Biochemist: The target is PqqD from Acidobacteriaceae, a peptide chaperone in pyrroloquinoline quinone biosynthesis, and the binder is a helical minibinder of 84 residues.

The target sequence is: MIDTSNRVPQLARGCRVQSRNEDETVLLIPEGLLRLKGAAAEILAFVDGQRTVSQITDALQAQYPPEAHAQIAQEVDGFLRSLHQRSVLLFKEA

The starting binder is: SNYESDLQKFLDNQNNNSVIIIMSKIIPVLERIAAGGSERAKRLLAMARGLREAAERKELSFKEVKAFFREYKAFARELAAAQQ

In silico complex, binder last:
């Protein structure tokens, strides 16, 4: 398993996150438009081509109690890896 | 397309398992405090149980999740301060 905590996730070419209001965020991909809700929208809001996975995790953990921190770290890592496997984002070096 | 449909399903199902795990850690803490008579702990306990059930049914409201964590974090901070 490759450790991506020091890598910087960046949306792949043709993929873009667009916020329409506080409750409506969409992911634009070459195939169409997908709805983003909850944690997916929250995590992707921090995917800016600048923050490392570790920095994204830290930013989210700050909003939640300590009991949630381990699960947030696992959720961020798993979510970003799954999007990478689906060609929605890539990882680059910090 | 199959790719688009599968990706939408993946995006829709974020949080459920994590919420179940987190609430299962928090519920026993709240049960102990609520047994001591705290009305705030009783209310938070009901919320935590409801969120775990909603996550099990895949009917989770992220707004309600955020509201719970905001209240729980404030409550835990107040308890820690009272023990100083």
């Amino acid at each position: 398993m490759i450790d991506t905590s020091n890598r910087v996730p960046q949306l792949a070419r043709g993929c873009r996150v667009q916020s329409r209001n506080e409750d409506e965020t969409v992911l634009l991909i070459p195939e169409g438009l997908l709805r983003l809700k909850g944690a997916a929208a929250e995590i992707l809001a921090f995917v800016d081509g600048q923050r490392t996975v570790s920095q994204i995790t830290d930013a989210l953990q700050a909003q939640y109690p300590p009991e949630a921190h381990a699960q947030i770290a696992q959720e961020v890592d798993g979510f970003l890896r799954s999007l990478h496997q689906r060609s929605v984002l890539l990882f680059k070096e910090a | 397309s199959n790719y688009e449909s599968d990706l939408q399903k993946f995006l829709d199902n974020q949080n459920n398992n994590s919420v179940i795990i987190i609430m299962s850690k928090i519920i026993p803490v709240l049960e102990r405090i609520a047994a001591g008579g705290s009305e705030r702990a009783k209310r938070l306990l009901a919320m935590a149980r409801g969120l775990r059930e909603a996550a099990e049914r895949k009917e989770l409201s992220f707004k309600e999740v955020k509201a719970f964590f905001r209240e729980y974090k404030a409550f835990a901070r107040e308890l820690a301060a009272a023990q100083q």

Where does it sit?

Structural biologist: Binder helix 1 runs from the target strand carrying L34 and R35 across a helical face that includes A39, Q71, E75, F79 and R86. Binder helix 3 lies by target E42 and the stretch from A62 to A68. All the structures and binding outcomes we discuss are computed, and none comes from an assay.

Biochemist: Each round is compared with the parent sequence, the best design up to that point. What does Y72I do in helix 3?

Structural biologist: It is predicted to impair binding. Binder Y72 packs against target P65 and E67 and hydrogen-bonds to E67, whereas isoleucine touches only P65. The shorter side chain, with no hydroxyl, probably cannot serve that glutamate. Tyrosine stays.

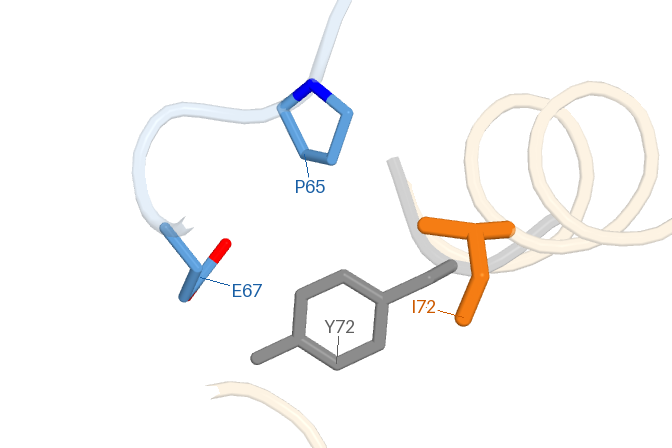
Y72I beside target P65 and E67, with the old side chain in gray, the new one in orange and target residues in blue. Each close-up shows one of several predicted models, with close polar atoms joined by dashes; only those that persist from model to model count as bonds in the text.

Biochemist: And next door, K73F?

Structural biologist: That ranks worse, so it is dropped. The lysine lies against target Y64 and hydrogen-bonds to the backbone of A62. Phenylalanine gives up both and meets P65 instead, suggesting that a rigid ring fits here less well than a flexible chain.

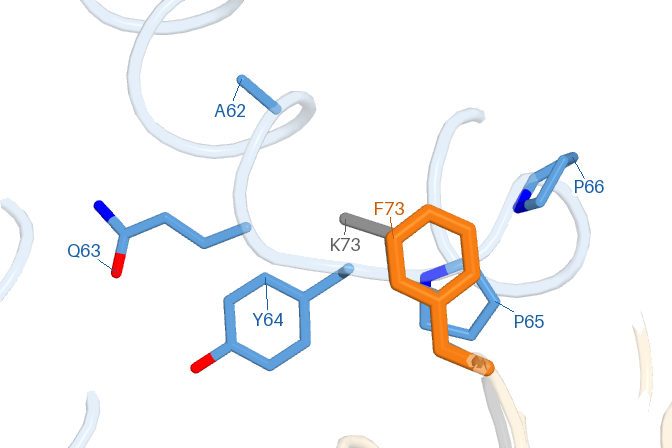
K73F with target A62, Q63, Y64 and P65.

Biochemist: What about I21V in helix 1?

Structural biologist: It is predicted to be tolerated, with no real gain. Either side chain rests on target Q71, so the extra carbon of isoleucine seems to matter little. Some contacts rearrange near the start of the helix, and the parent sequence keeps I21.

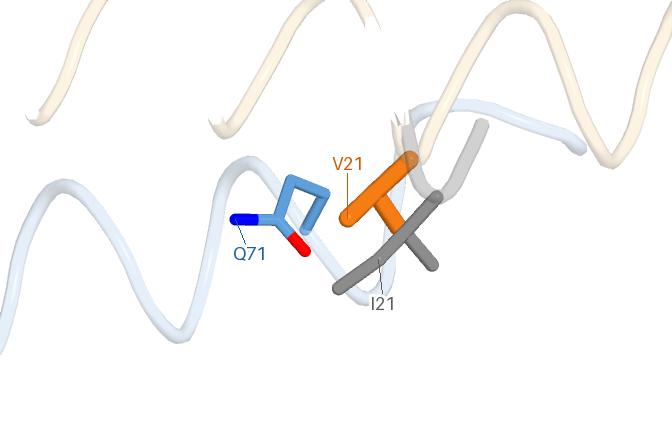
I21V with target Q71.

Biochemist: How does F69A fare?

Structural biologist: Computed binding stays about level. The binder's ring covers target Y64, P65 and A68, while alanine touches only Q63. The pose shifts, and binder N15 gains a hydrogen bond to the backbone of target K37, which may compensate. F69 is retained but looks dispensable.

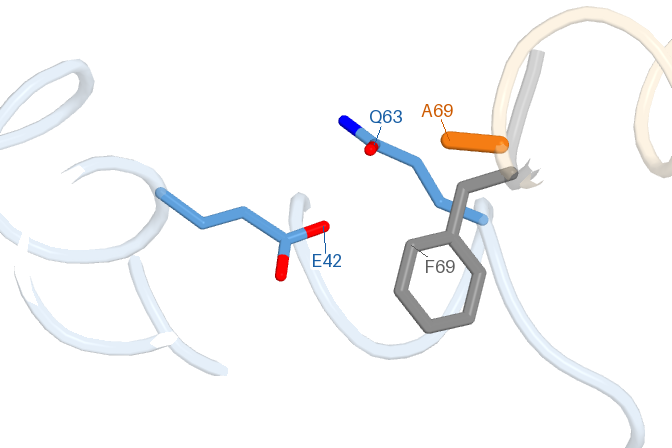
F69A with target E42 and Q63, the old binder laid onto the new pose.

Biochemist: What happens with Q14F, in the middle of helix 1?

Structural biologist: It is predicted to improve binding greatly. Glutamine touches only target F79, but phenylalanine reaches A39, A40, I43 and E75 as well. These line a largely hydrophobic pocket between target helices, and burying a ring there probably explains the gain. F14 enters the parent sequence.

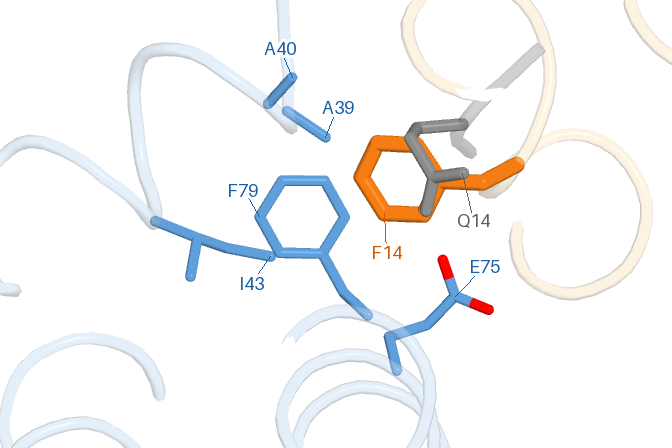
Q14F with target A39, A40, I43, E75 and F79.

Biochemist: And E4L+N15T?

Structural biologist: Computed binding goes up, and both changes carry forward. Binder E4 lies against target E31 and L34. Leucine adds I29 and G32 and removes a negative charge beside E31. At binder position 15, asparagine simply touches target A39, while threonine hydrogen-bonds to the backbone of K37 and A39 and rests on G38. Both look sensible, but the pairing leaves their shares unknown.

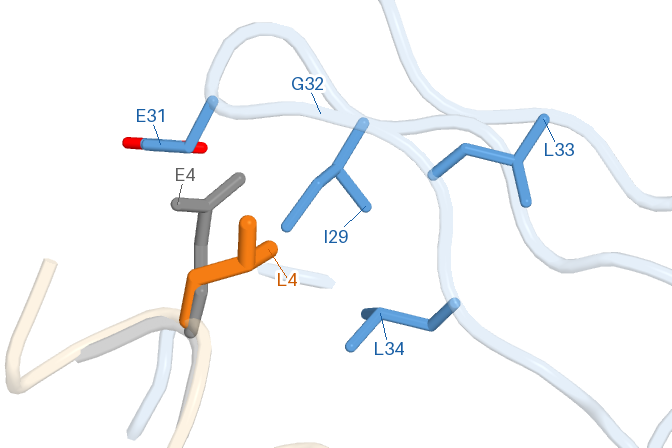
E4L with target I29, E31, G32, L33 and L34.

Biochemist: What does N16Y do?

Structural biologist: The ranking is essentially unchanged. Neither asparagine nor tyrosine makes a lasting contact with the target from this helix 1 position, which fits the lack of effect. The parent sequence stays as it is.

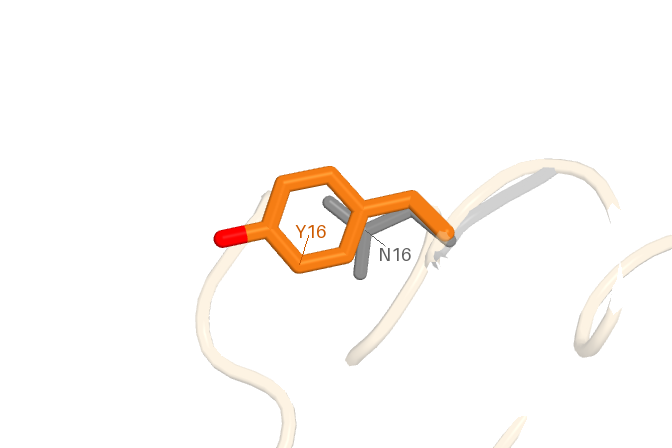
N16Y, with no target residue close enough to be drawn.

Biochemist: What about L7E+F14L+I21E, all in helix 1?

Structural biologist: The set is predicted to be very damaging and is discarded. Binder E7 keeps leucine's contacts with target L34 and R86 and adds a salt bridge to R86, but puts charge beside hydrophobic L34. Binder L14 retains only A40 and F79 in the pocket, and E21 still touches Q71. The underfilled pocket is a plausible cause, though no change is isolated.

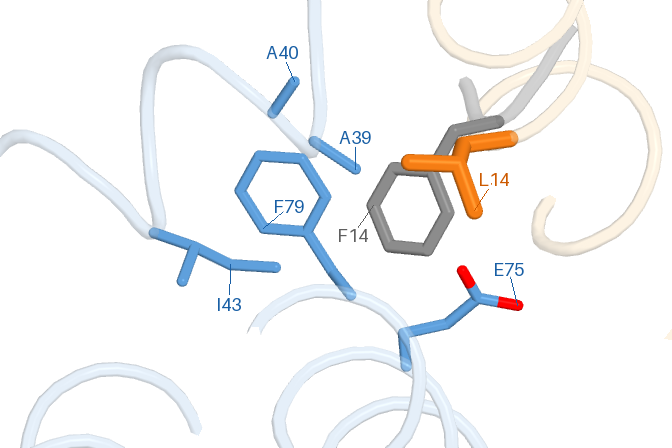
F14L with target A39, A40, I43, E75 and F79.

Biochemist: And L11M+I22L+Y72K?

Structural biologist: It ranks far worse, so none is kept. Methionine at binder position 11 trades target L34 for L83 while keeping L36 and F79. Leucine at 22 stays on A68 and adds Y64, but meets Q71 through a backbone hydrogen bond instead of packing. Lysine at 72 only grazes P65 and E67, losing tyrosine's hydrogen bond. That echoes Y72I, although the other changes may contribute.

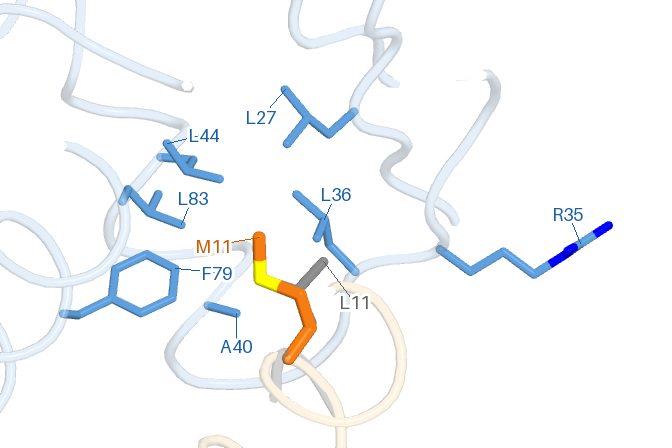
L11M with nearby target residues including L36, F79 and L83.

Biochemist: How does L4K+L7D+T15M come out?

Structural biologist: Computed binding falls sharply, and the parent sequence stands. Binder K4 leaves the patch that leucine covers and hardly reaches target L34. Binder D7 swaps packing against R86 for a salt bridge. M15 touches target A39 and E75 but lacks the hydroxyl of threonine, and the backbone hydrogen bonds disappear. Once again, a new salt bridge to R86 does not rescue the set.

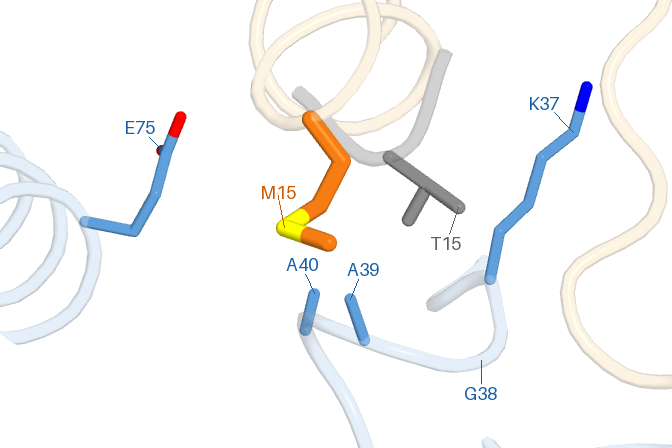
T15M with target K37, G38, A39, A40 and E75.

Biochemist: What about Y3F+L4F+Q8N, near the start of helix 1?

Structural biologist: Together they are predicted to impair binding severely and are set aside. Binder F3 moves from target E31 to I29 and loses tyrosine's hydrogen bond to the R86 backbone. F4 keeps leucine's partners and adds L33. N8, shorter than glutamine, touches L34 but no longer bonds to the R35 backbone. Binder L11 also leaves target L34 and L36, so this end of the helix may be less well seated.

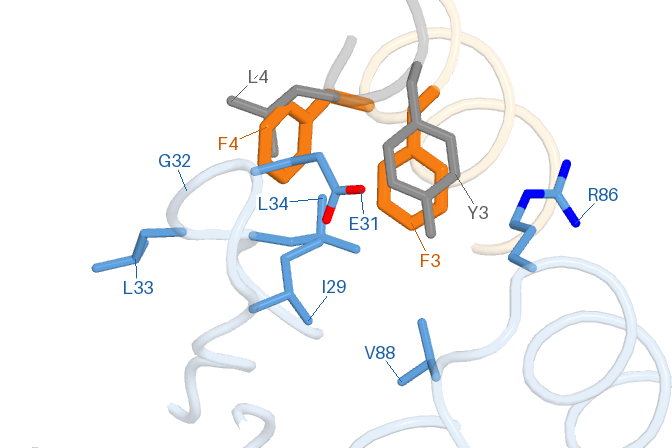
L4F and Y3F with target residues including I29, E31, L34 and R86.

Biochemist: And N16Y+E56R+K73M?

Structural biologist: This combination is predicted to be advantageous, and all three join the parent sequence. Binder position 16, and position 56 in helix 2, have no stable target contact before or after. Methionine at 73 keeps lysine's packing on target Q63, Y64 and P65 but loses its hydrogen bonds to the A62 and Q63 backbone. A flexible, uncharged chain may suit that surface, yet the contacts don't explain the gain. N16Y alone is neutral, and the other two cannot be separated.

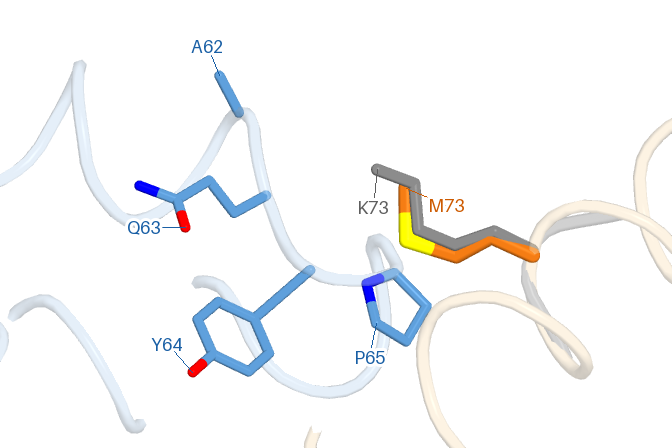
K73M with target A62, Q63, Y64 and P65.

Biochemist: What does K66L do in helix 3?

Structural biologist: Computed binding hardly moves. The lysine forms a salt bridge with target E42 and hydrogen-bonds to Q63 and Y64, while leucine merely leans on Y64. Those polar bonds may be worth little once the cost of shedding water is paid. K66 remains.

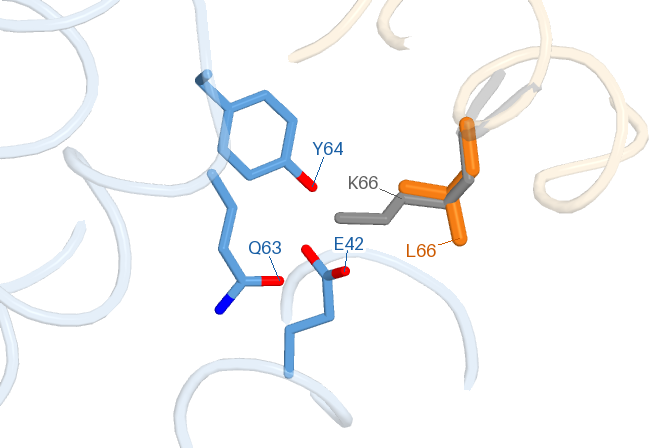
K66L with target E42, Q63 and Y64.

Biochemist: How about L4F+F10R+F62E?

Structural biologist: That design ranks much worse and goes no further. Binder F4 now touches target I29 and E31 but loses G32 and L34. Arginine at 10 abandons the ring's packing on F79, S82 and R86 and brings positive charge close to R86. In helix 3, E62 keeps G38, bonds to its backbone and trades E42 for K37. Lost packing and repulsion at position 10 are likely contributors, though untested alone.

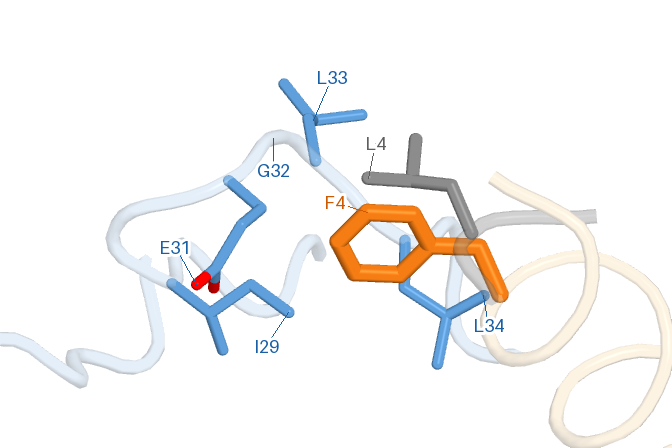
L4F with target I29, E31, G32, L33 and L34.

Biochemist: And Q8F+K63I+K66Q?

Structural biologist: Predicted binding drops steeply, so these are left out. Binder F8 stays on target L34 but cannot make glutamine's hydrogen bond to the R35 backbone. In helix 3, I63 loses lysine's salt bridge to D23, and Q66 keeps just a hydrogen bond to E42. Since K66L is tolerated, positions 8 and 63 seem the likelier causes.

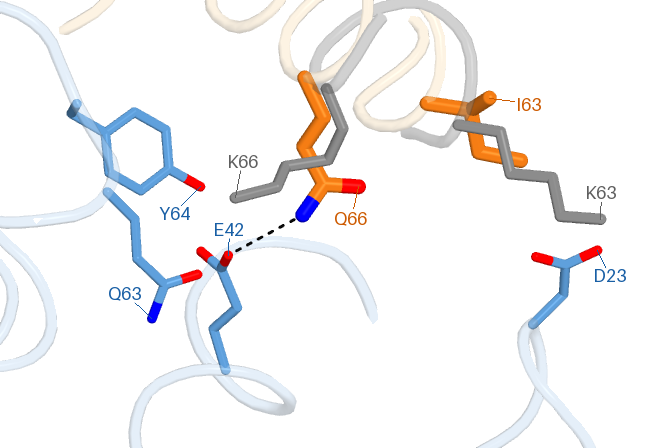
K66Q and K63I with target D23, E42, Q63 and Y64.

Biochemist: What happens with F14R?

Structural biologist: It is predicted to be damaging, and phenylalanine stays. Arginine makes a salt bridge with target E75 and touches G78, but leaves A39, A40, I43 and F79. Pairing charges at the rim apparently cannot replace filling the pocket.

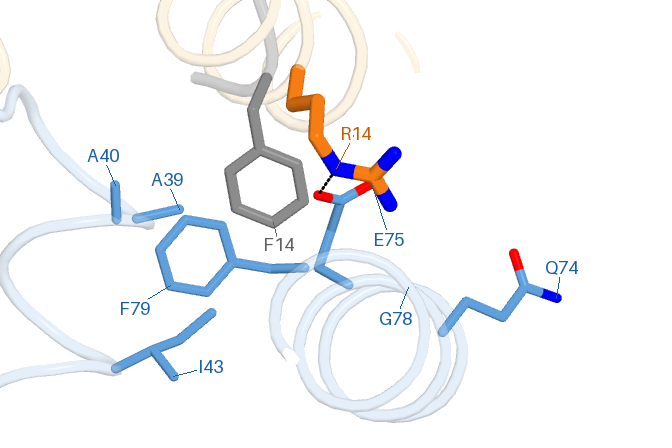
F14R with target residues including A39, A40, I43, E75, G78 and F79.

Biochemist: Which design comes out best overall?

Structural biologist: The one carrying E4L+Q14F+N15T+N16Y+E56R+K73M. It ranks far better than the start, and its interface is predicted with confidence.

Its sequence is: SNYLSDLQKFLDNFTYNSVIIIMSKIIPVLERIAAGGSERAKRLLAMARGLREAARRKELSFKEVKAFFREYMAFARELAAAQQ

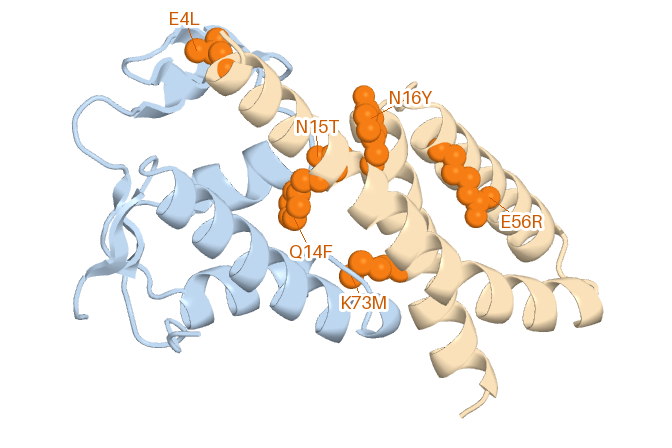
The final complex, with the target in pale blue, the binder in pale orange and side chains that differ from the start as orange spheres.

Biochemist: So what does this target want from a binder?

Structural biologist: Above all, the predictions favor an aromatic ring at binder position 14, in the pocket formed by target A39, A40, I43 and F79. They also favor hydrophobic packing along helix 1, with binder L4, L7 and L11 around target L34 and F10 against F79. Polar side chains suit places where they reach the target backbone: binder Y3 to R86, Q8 to R35, and T15 to K37 and A39. The evidence for these supporting positions comes from combined changes, so it is less certain.

In helix 3, the predictions favor tyrosine at 72 for target E67 and a flexible chain at 73 along Y64, with K63 possibly helping at D23. Binder positions 16, 21, 66 and 69 each tolerate the single change tried. What they disfavor is a ring at 73, losing the hydrogen bonds to the target strand and nearby backbone, and putting charged side chains in place of the hydrophobic ones at 4, 7, 10 and 14, even when a salt bridge forms.